Scientist: The target is the methylated-DNA-[protein]-cysteine S-methyltransferase DNA binding domain-containing protein from Crenobacter cavernae.

Target sequence: MTLPNDFTARLAAQLAAVPEGRVVSYGQLSELAGRPRHARHVGQWLKHLPEASGLPWQRVVASDGTIPERGEGRADWQRMLLEEEGVPFKRDGRVDMTLARWIPEG

Starting nanobody, numbered sequentially along the chain: EVQLVESGGGLVQAGGSLRLFCAASGFTLSDVITAWLRQAPGKRREWVALINRGGSTSYADSVKDRFTISRDNAKNTVSLQMNSLKPEDTAIYFCARDGGNDEILWGQGTQVTVSS

Predicted starting complex, target first:
Amino acid sequence: MTLPNDFTARLAAQLAAVPEGRVVSYGQLSELAGRPRHARHVGQWLKHLPEASGLPWQRVVASDGTIPERGEGRADWQRMLLEEEGVPFKRDGRVDMTLARWIPEG
Amino acid sequence: EVQLVESGGGLVQAGGSLRLFCAASGFTLSDVITAWLRQAPGKRREWVALINRGGSTSYADSVKDRFTISRDNAKNTVSLQMNSLKPEDTAIYFCARDGGNDEILWGQGTQVTVSS
């Protein structure tokens, strides 16, 4: 199933707006793009996102701060990018969402 | 074929220096972010240094001012100069790049052992 073009355009616009050092959850990005409860579709869209897009895909994590293990070291790579941005982590390896979650200005 | 091959690992005494190399084939390193990560026994893999497409560099706090990442675009290689080595730098060092489409390309790693 392909996502509607207008939803994916809104996803890209919202993701591009996430500042360095901040993160959003899959569900939050879904809501910001106008389709609440589409977190799974956001995840599928991110999996197919070309690196050449320049979009900060690393800034999307689970709502509890978990970076899902996807094999091939992708979680380690995402963690590296976020640590380089100064994103705070808890001792258990999750992003500290209390400190890092982006709260866009209305 | 797309691959990364690390070399230059070995045994070195504390306080010494070592230079690691990462040779890329099948793609151009200046088109991607390339990084060195390392894994010590029983620990998770941690980042060491990265170099962006434009050549800007960043380092983990534990290696800052001791390690230098650089890229040779003509040879399509990335290197890691490691100075003032400590026993805690002992690890397998991996070269990696972001391939897009949920794909990270990793080398097989090269062992660095720092003895006291």

Colleague: All structures and outcomes here come from computed predictions, not from measurements.

Scientist: What does glycine in place of Asp102 do? That aspartate, in the binder's CDR3, lies against target Lys47 and forms a salt bridge with Arg74.

Colleague: Predicted affinity is lower. Glycine only grazes target Trp57 and Arg74. Binder Leu37 gains contact with target Trp77, but this probably cannot repay the lost packing and polar bond.

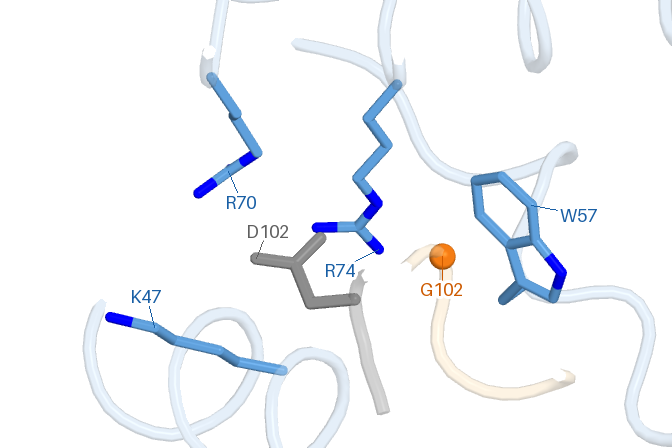
Glycine (orange) in place of binder Asp102 (gray), with target Lys47, Trp57, Arg70 and Arg74 in blue. Only one of the repeated predictions is pictured each time, with dashes for its possible hydrogen bonds; only those that persist from model to model count as bonds in the text.

Scientist: And leucine in place of Ile104, a CDR3 residue resting on target Arg74 and Trp77?

Colleague: That variant is predicted to bind worse. Leucine touches the same residues, so the contacts don't explain the loss. Its different branching may fit less well.

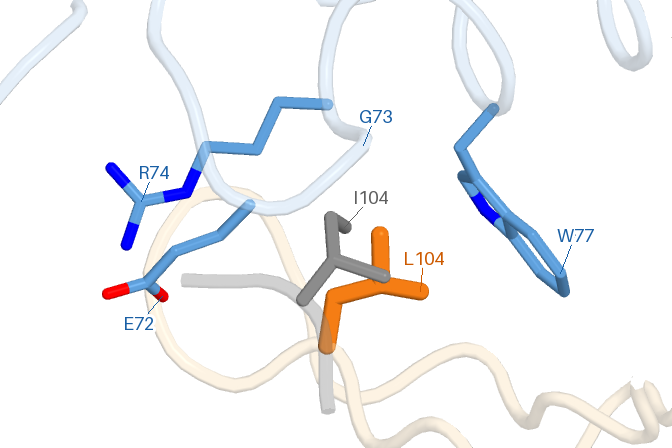
Leucine in place of binder Ile104, near target Arg74 and Trp77.

Scientist: Binder Asp98, also in CDR3, touches target Trp77 and sits near the like charge of Glu51. What about glutamate in its place?

Colleague: Predicted affinity is about the same, so the starting design remains the running best. Glutamate touches both target residues, and binder Trp106 gains contact with target Asp76, but the two negative charges are still close together.

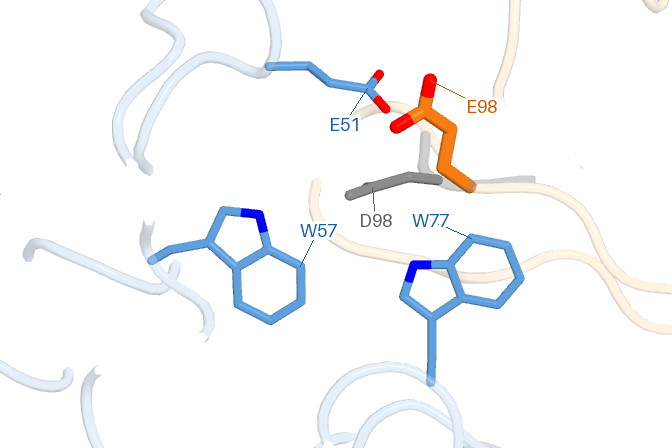
Glutamate in place of binder Asp98, with target Glu51, Trp57 and Trp77.

Scientist: In CDR2, what about tyrosine in place of Leu50, which lies against target Met80 and Glu84?

Colleague: Predicted affinity is far lower, and no reliable bound arrangement emerges. The aromatic ring may be too large for the space against this target helix.

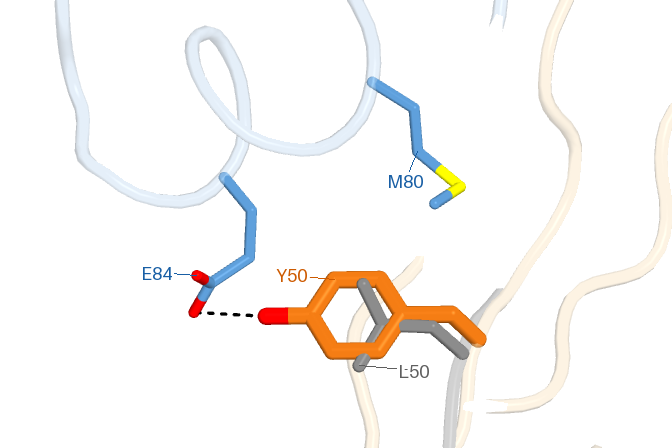
Tyrosine in place of binder Leu50, with target Met80 and Glu84.

Scientist: And tyrosine in place of Glu103? That CDR3 glutamate only brushes target Glu72 and Arg74.

Colleague: Predicted binding hardly changes, and the mutation is not kept. Tyrosine just skims target Arg74, suggesting a peripheral position. Binder Asp98 gains a hydrogen bond to target Trp57 and is no longer near target Glu51, without evident benefit.

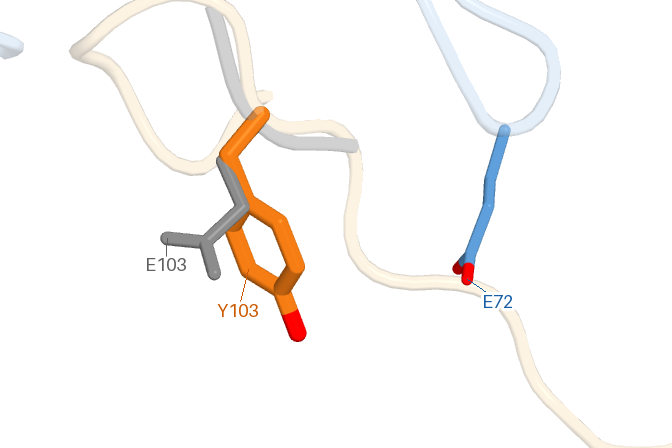
Tyrosine in place of binder Glu103, beside target Glu72.

Scientist: What happens with valine in place of Ala96, where CDR3 meets target Trp77?

Colleague: It is predicted to bind far worse. The complex is too uncertain to assign contacts, but a plausible reading is that valine's extra methyl groups crowd the tryptophan.

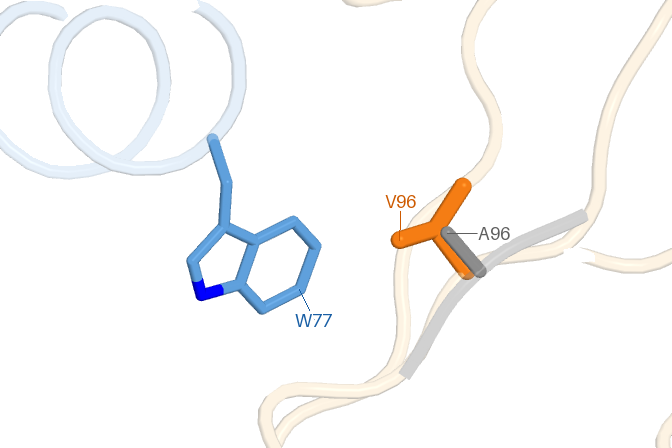
Valine in place of binder Ala96, beside target Trp77.

Scientist: Back at the binder aspartate touching target Lys47 and pairing with Arg74, what about asparagine in place of Asp102?

Colleague: Predicted affinity is essentially unchanged, so aspartate stays. Asparagine keeps the packing and replaces the salt bridge with a hydrogen bond to target Arg74. Set beside glycine, this suggests that a polar side chain making contact matters more than its charge.

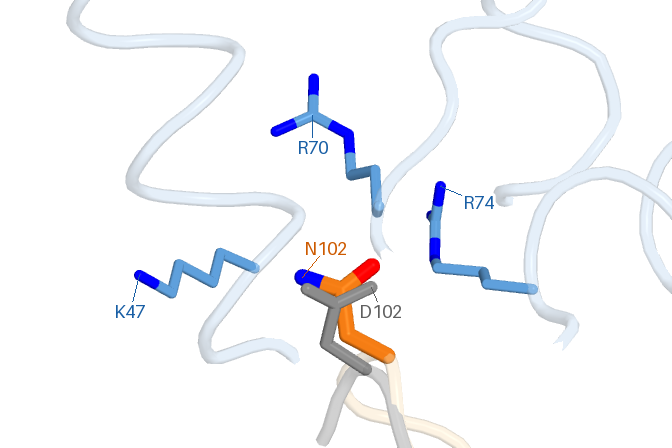
Asparagine in place of binder Asp102, with target Lys47, Arg70 and Arg74.

Scientist: How about asparagine in place of Leu50, the binder leucine against target Met80 and Glu84?

Colleague: Predicted affinity drops. Asparagine hydrogen-bonds to target Glu84 but gives up the packing. Binder Trp47 loses its hydrogen bond to target Glu83, while the backbone of binder Asn101 gains one to target Arg74. Taken with tyrosine, this points to a need for a medium-sized hydrophobic residue.

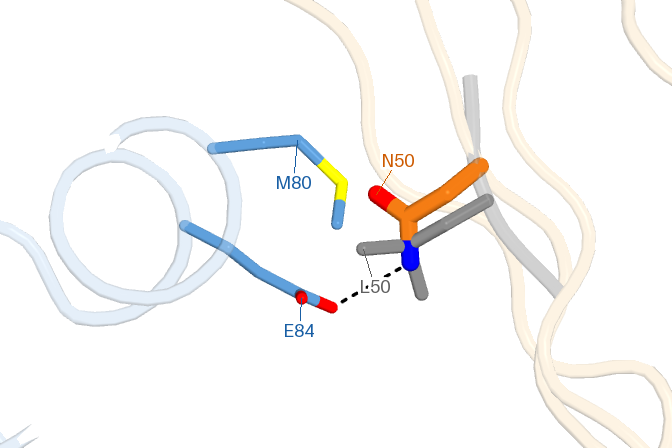
Asparagine in place of binder Leu50, with target Met80 and Glu84.

Scientist: Ser58 in CDR2 touches target Glu84 and hydrogen-bonds to it. What does histidine in its place do?

Colleague: The variant is predicted to bind worse. Histidine makes the same kinds of contact, so they offer no explanation, though its ring may be harder to accommodate.

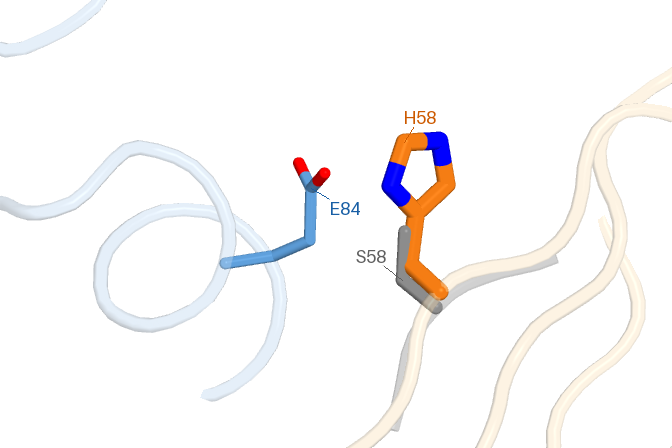
Histidine in place of binder Ser58, beside target Glu84.

Scientist: In CDR1, what about methionine in place of Ile33, which rests on target Trp77?

Colleague: Predicted affinity is higher, and this becomes the running best. Methionine keeps target Trp77 and also reaches Leu81. Its longer, flexible chain probably covers the helix's hydrophobic face better, outweighing a lost salt bridge between binder Arg53 and target Glu51.

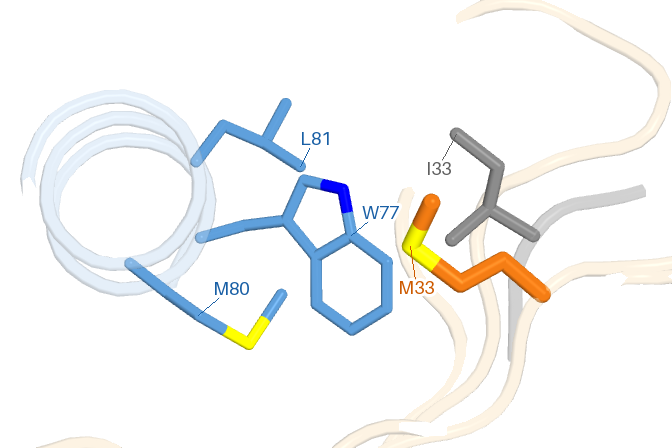
Methionine in place of binder Ile33, with target Trp77, Met80 and Leu81.

Scientist: In that design, binder Ile104 leans on target Trp77. What about lysine in its place?

Colleague: Predicted binding is far worse, with no dependable placement of the nanobody. Lysine likely puts a charge where the tryptophan needs a nonpolar neighbour, and leucine's result suggests that shape matters too.

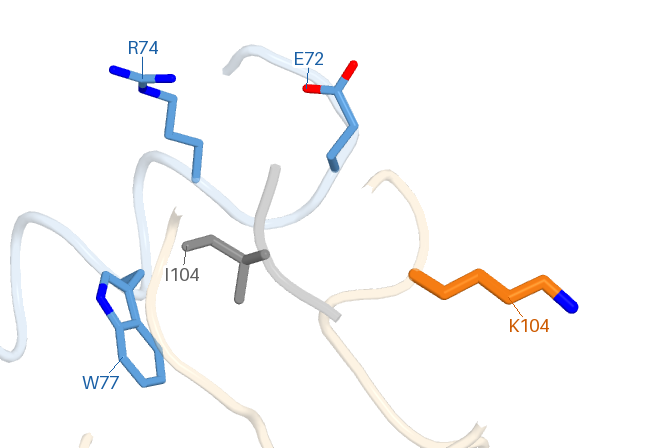
Lysine in place of binder Ile104, overlaid on the earlier design's pose, with target Glu72, Arg74 and Trp77.

Scientist: And isoleucine in place of Asp98, the binder residue touching target Trp77 near Glu51?

Colleague: Predicted affinity falls sharply, and the bound structure is uncertain. The like charge is gone, but a bulky side chain branching next to the backbone may crowd the tryptophan or distort CDR3 in a way glutamate does not.

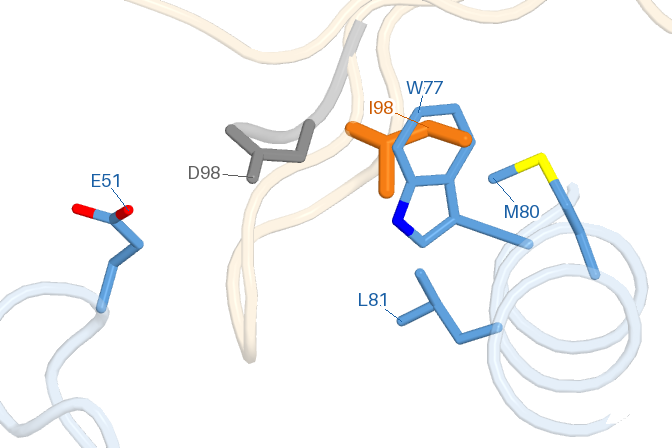
Isoleucine in place of binder Asp98, overlaid on the earlier design's pose, with target Glu51, Trp77, Met80 and Leu81.

Scientist: Binder Met33 now contacts target Trp77 and Leu81. How does phenylalanine in its place fare?

Colleague: It is predicted to bind far worse and yields no trustworthy complex. A rigid ring probably cannot fit a space that accepts isoleucine and suits flexible methionine.

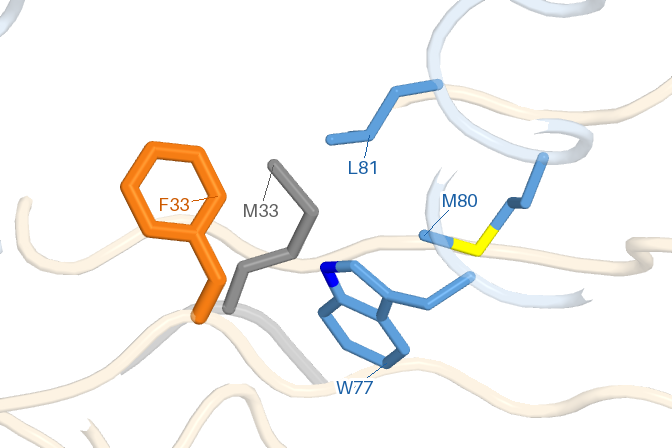
Phenylalanine in place of binder Met33, with target Trp77, Met80 and Leu81.

Scientist: What about glycine in place of Ala96, the binder alanine against target Trp77?

Colleague: Predicted affinity is lower. Glycine scarcely reaches the tryptophan. Binder Trp47 and Trp106 lose hydrogen bonds to the target, although Trp106 gains contact with target Trp77 and binder Asp102 regains its salt bridge to target Arg74. Between glycine and valine, alanine's methyl seems to be the size that fits.

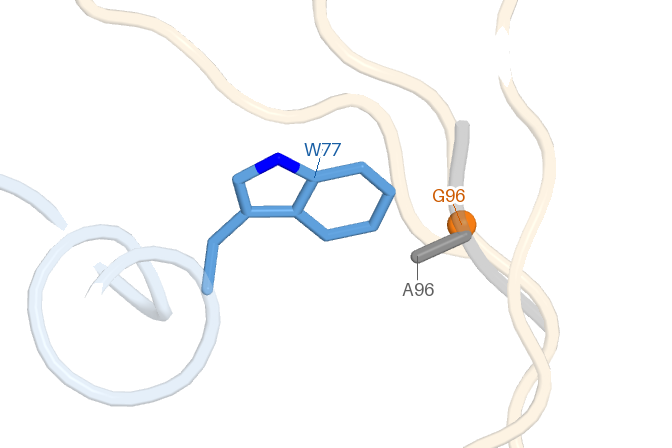
Glycine in place of binder Ala96, beside target Trp77.

Scientist: And serine in place of Ala35, a CDR1 residue touching target Trp77 and Met80?

Colleague: Predicted affinity is much lower, and no convincing binding mode appears. The likely cost is burying a hydroxyl between hydrophobic side chains without a hydrogen-bond partner.

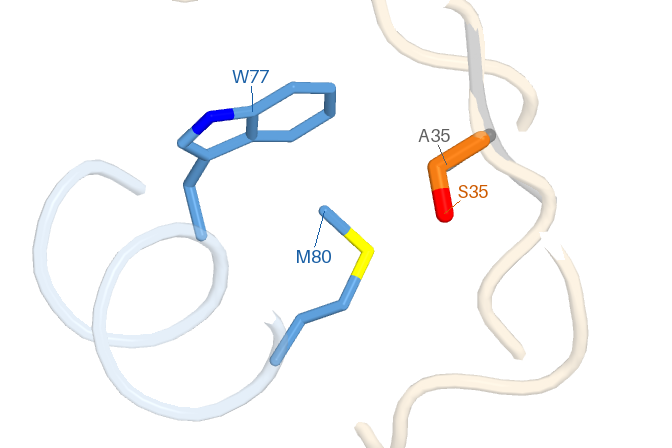
Serine in place of binder Ala35, overlaid on the earlier design's pose, with target Trp77 and Met80.

Scientist: What does glycine in place of Asp98 do? The binder aspartate still sits on target Trp77, close to Glu51.

Colleague: This variant is predicted to bind better and becomes the running best, with Met33 retained. Glycine hardly touches target Trp77, and binder Glu103 now lies near the like charge of target Glu51. Removing aspartate's charge may help, but isoleucine removes it too, so extra room or backbone freedom probably matters.

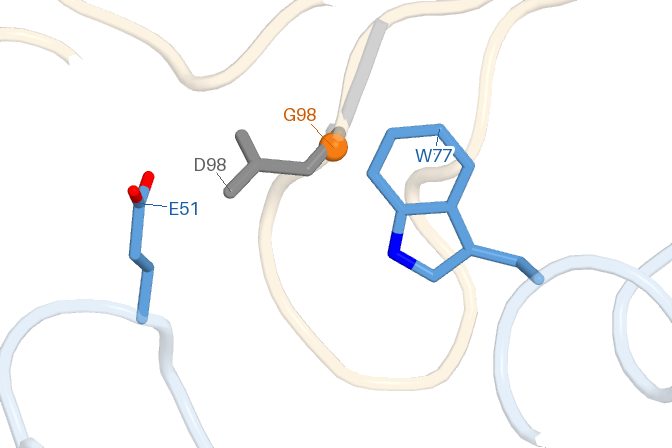
Glycine in place of binder Asp98, with target Glu51 and Trp77.

Scientist: On this background, what about glycine in place of Asp102? That binder residue now only grazes target Lys47 and Arg74.

Colleague: Predicted affinity is again lower. Glycine makes no lasting target contact, but losing such faint contacts explains little. Another glycine may leave CDR3 too flexible.

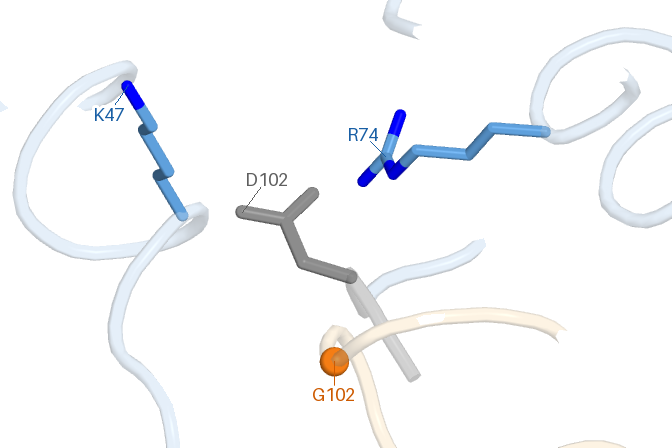
Glycine in place of binder Asp102, with target Lys47 and Arg74.

Scientist: And lysine in place of Asn52, a CDR2 residue with no consistent target contact?

Colleague: Predicted affinity rises, and the mutation is kept. Lysine forms a salt bridge with target Glu84, and binder Glu103 is no longer close to target Glu51. The long, positive side chain probably helps by reaching an acid that asparagine cannot.

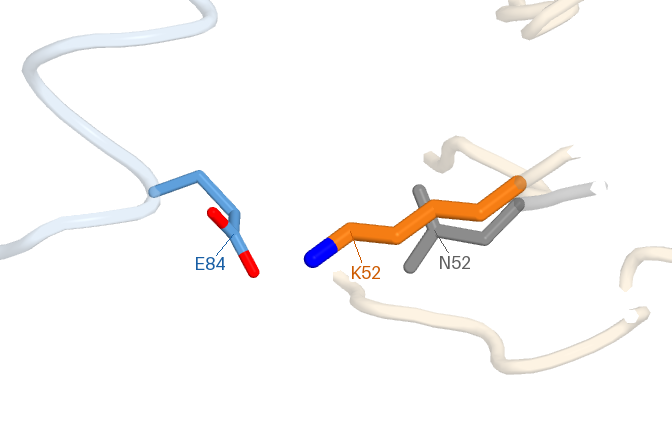
Lysine in place of binder Asn52, beside target Glu84.

Scientist: Which design is best overall?

Colleague: The one with methionine in place of Ile33, lysine in place of Asn52 and glycine in place of Asp98. It is predicted to bind far better than the start, and its interface is modelled with confidence.

Final sequence: EVQLVESGGGLVQAGGSLRLFCAASGFTLSDVMTAWLRQAPGKRREWVALIKRGGSTSYADSVKDRFTISRDNAKNTVSLQMNSLKPEDTAIYFCARGGGNDEILWGQGTQVTVSS

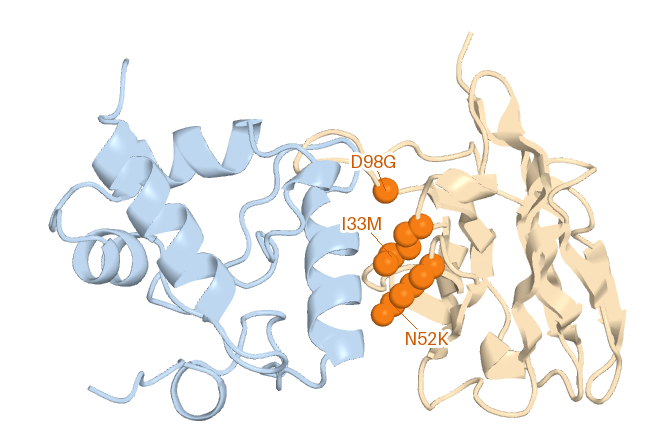
The whole final complex, with the target pale blue, the binder pale orange and the side chains that differ from the start as orange spheres.

Scientist: So what does this target want from a binder?

Colleague: The predictions favor a closely fitted nonpolar surface against target Trp77, Met80 and Leu81. On the binder, that means flexible methionine at 33, small alanines at 35 and 96, leucine at 50 and isoleucine at 104, supported by framework Leu37 and Trp47. Glycine is preferred at 98, probably for room or flexibility.

Around that core, they favor polar partners for the target's acids. Binder Lys52 and Ser58 engage target Glu84. In the framework, which these variants leave untested, Trp47 bonds to target Glu83, Arg45 pairs with target Asp76, and Trp106 bonds to the backbone of target Glu72. Binder position 102 does better with aspartate or asparagine than with glycine.

The predictions argue most strongly against aromatic rings at binder positions 33 and 50, branched bulk at 96 and 98, a hydroxyl at 35 and a positive charge at 104. Hydrophobic character alone appears insufficient in this core, where size and shape must also match.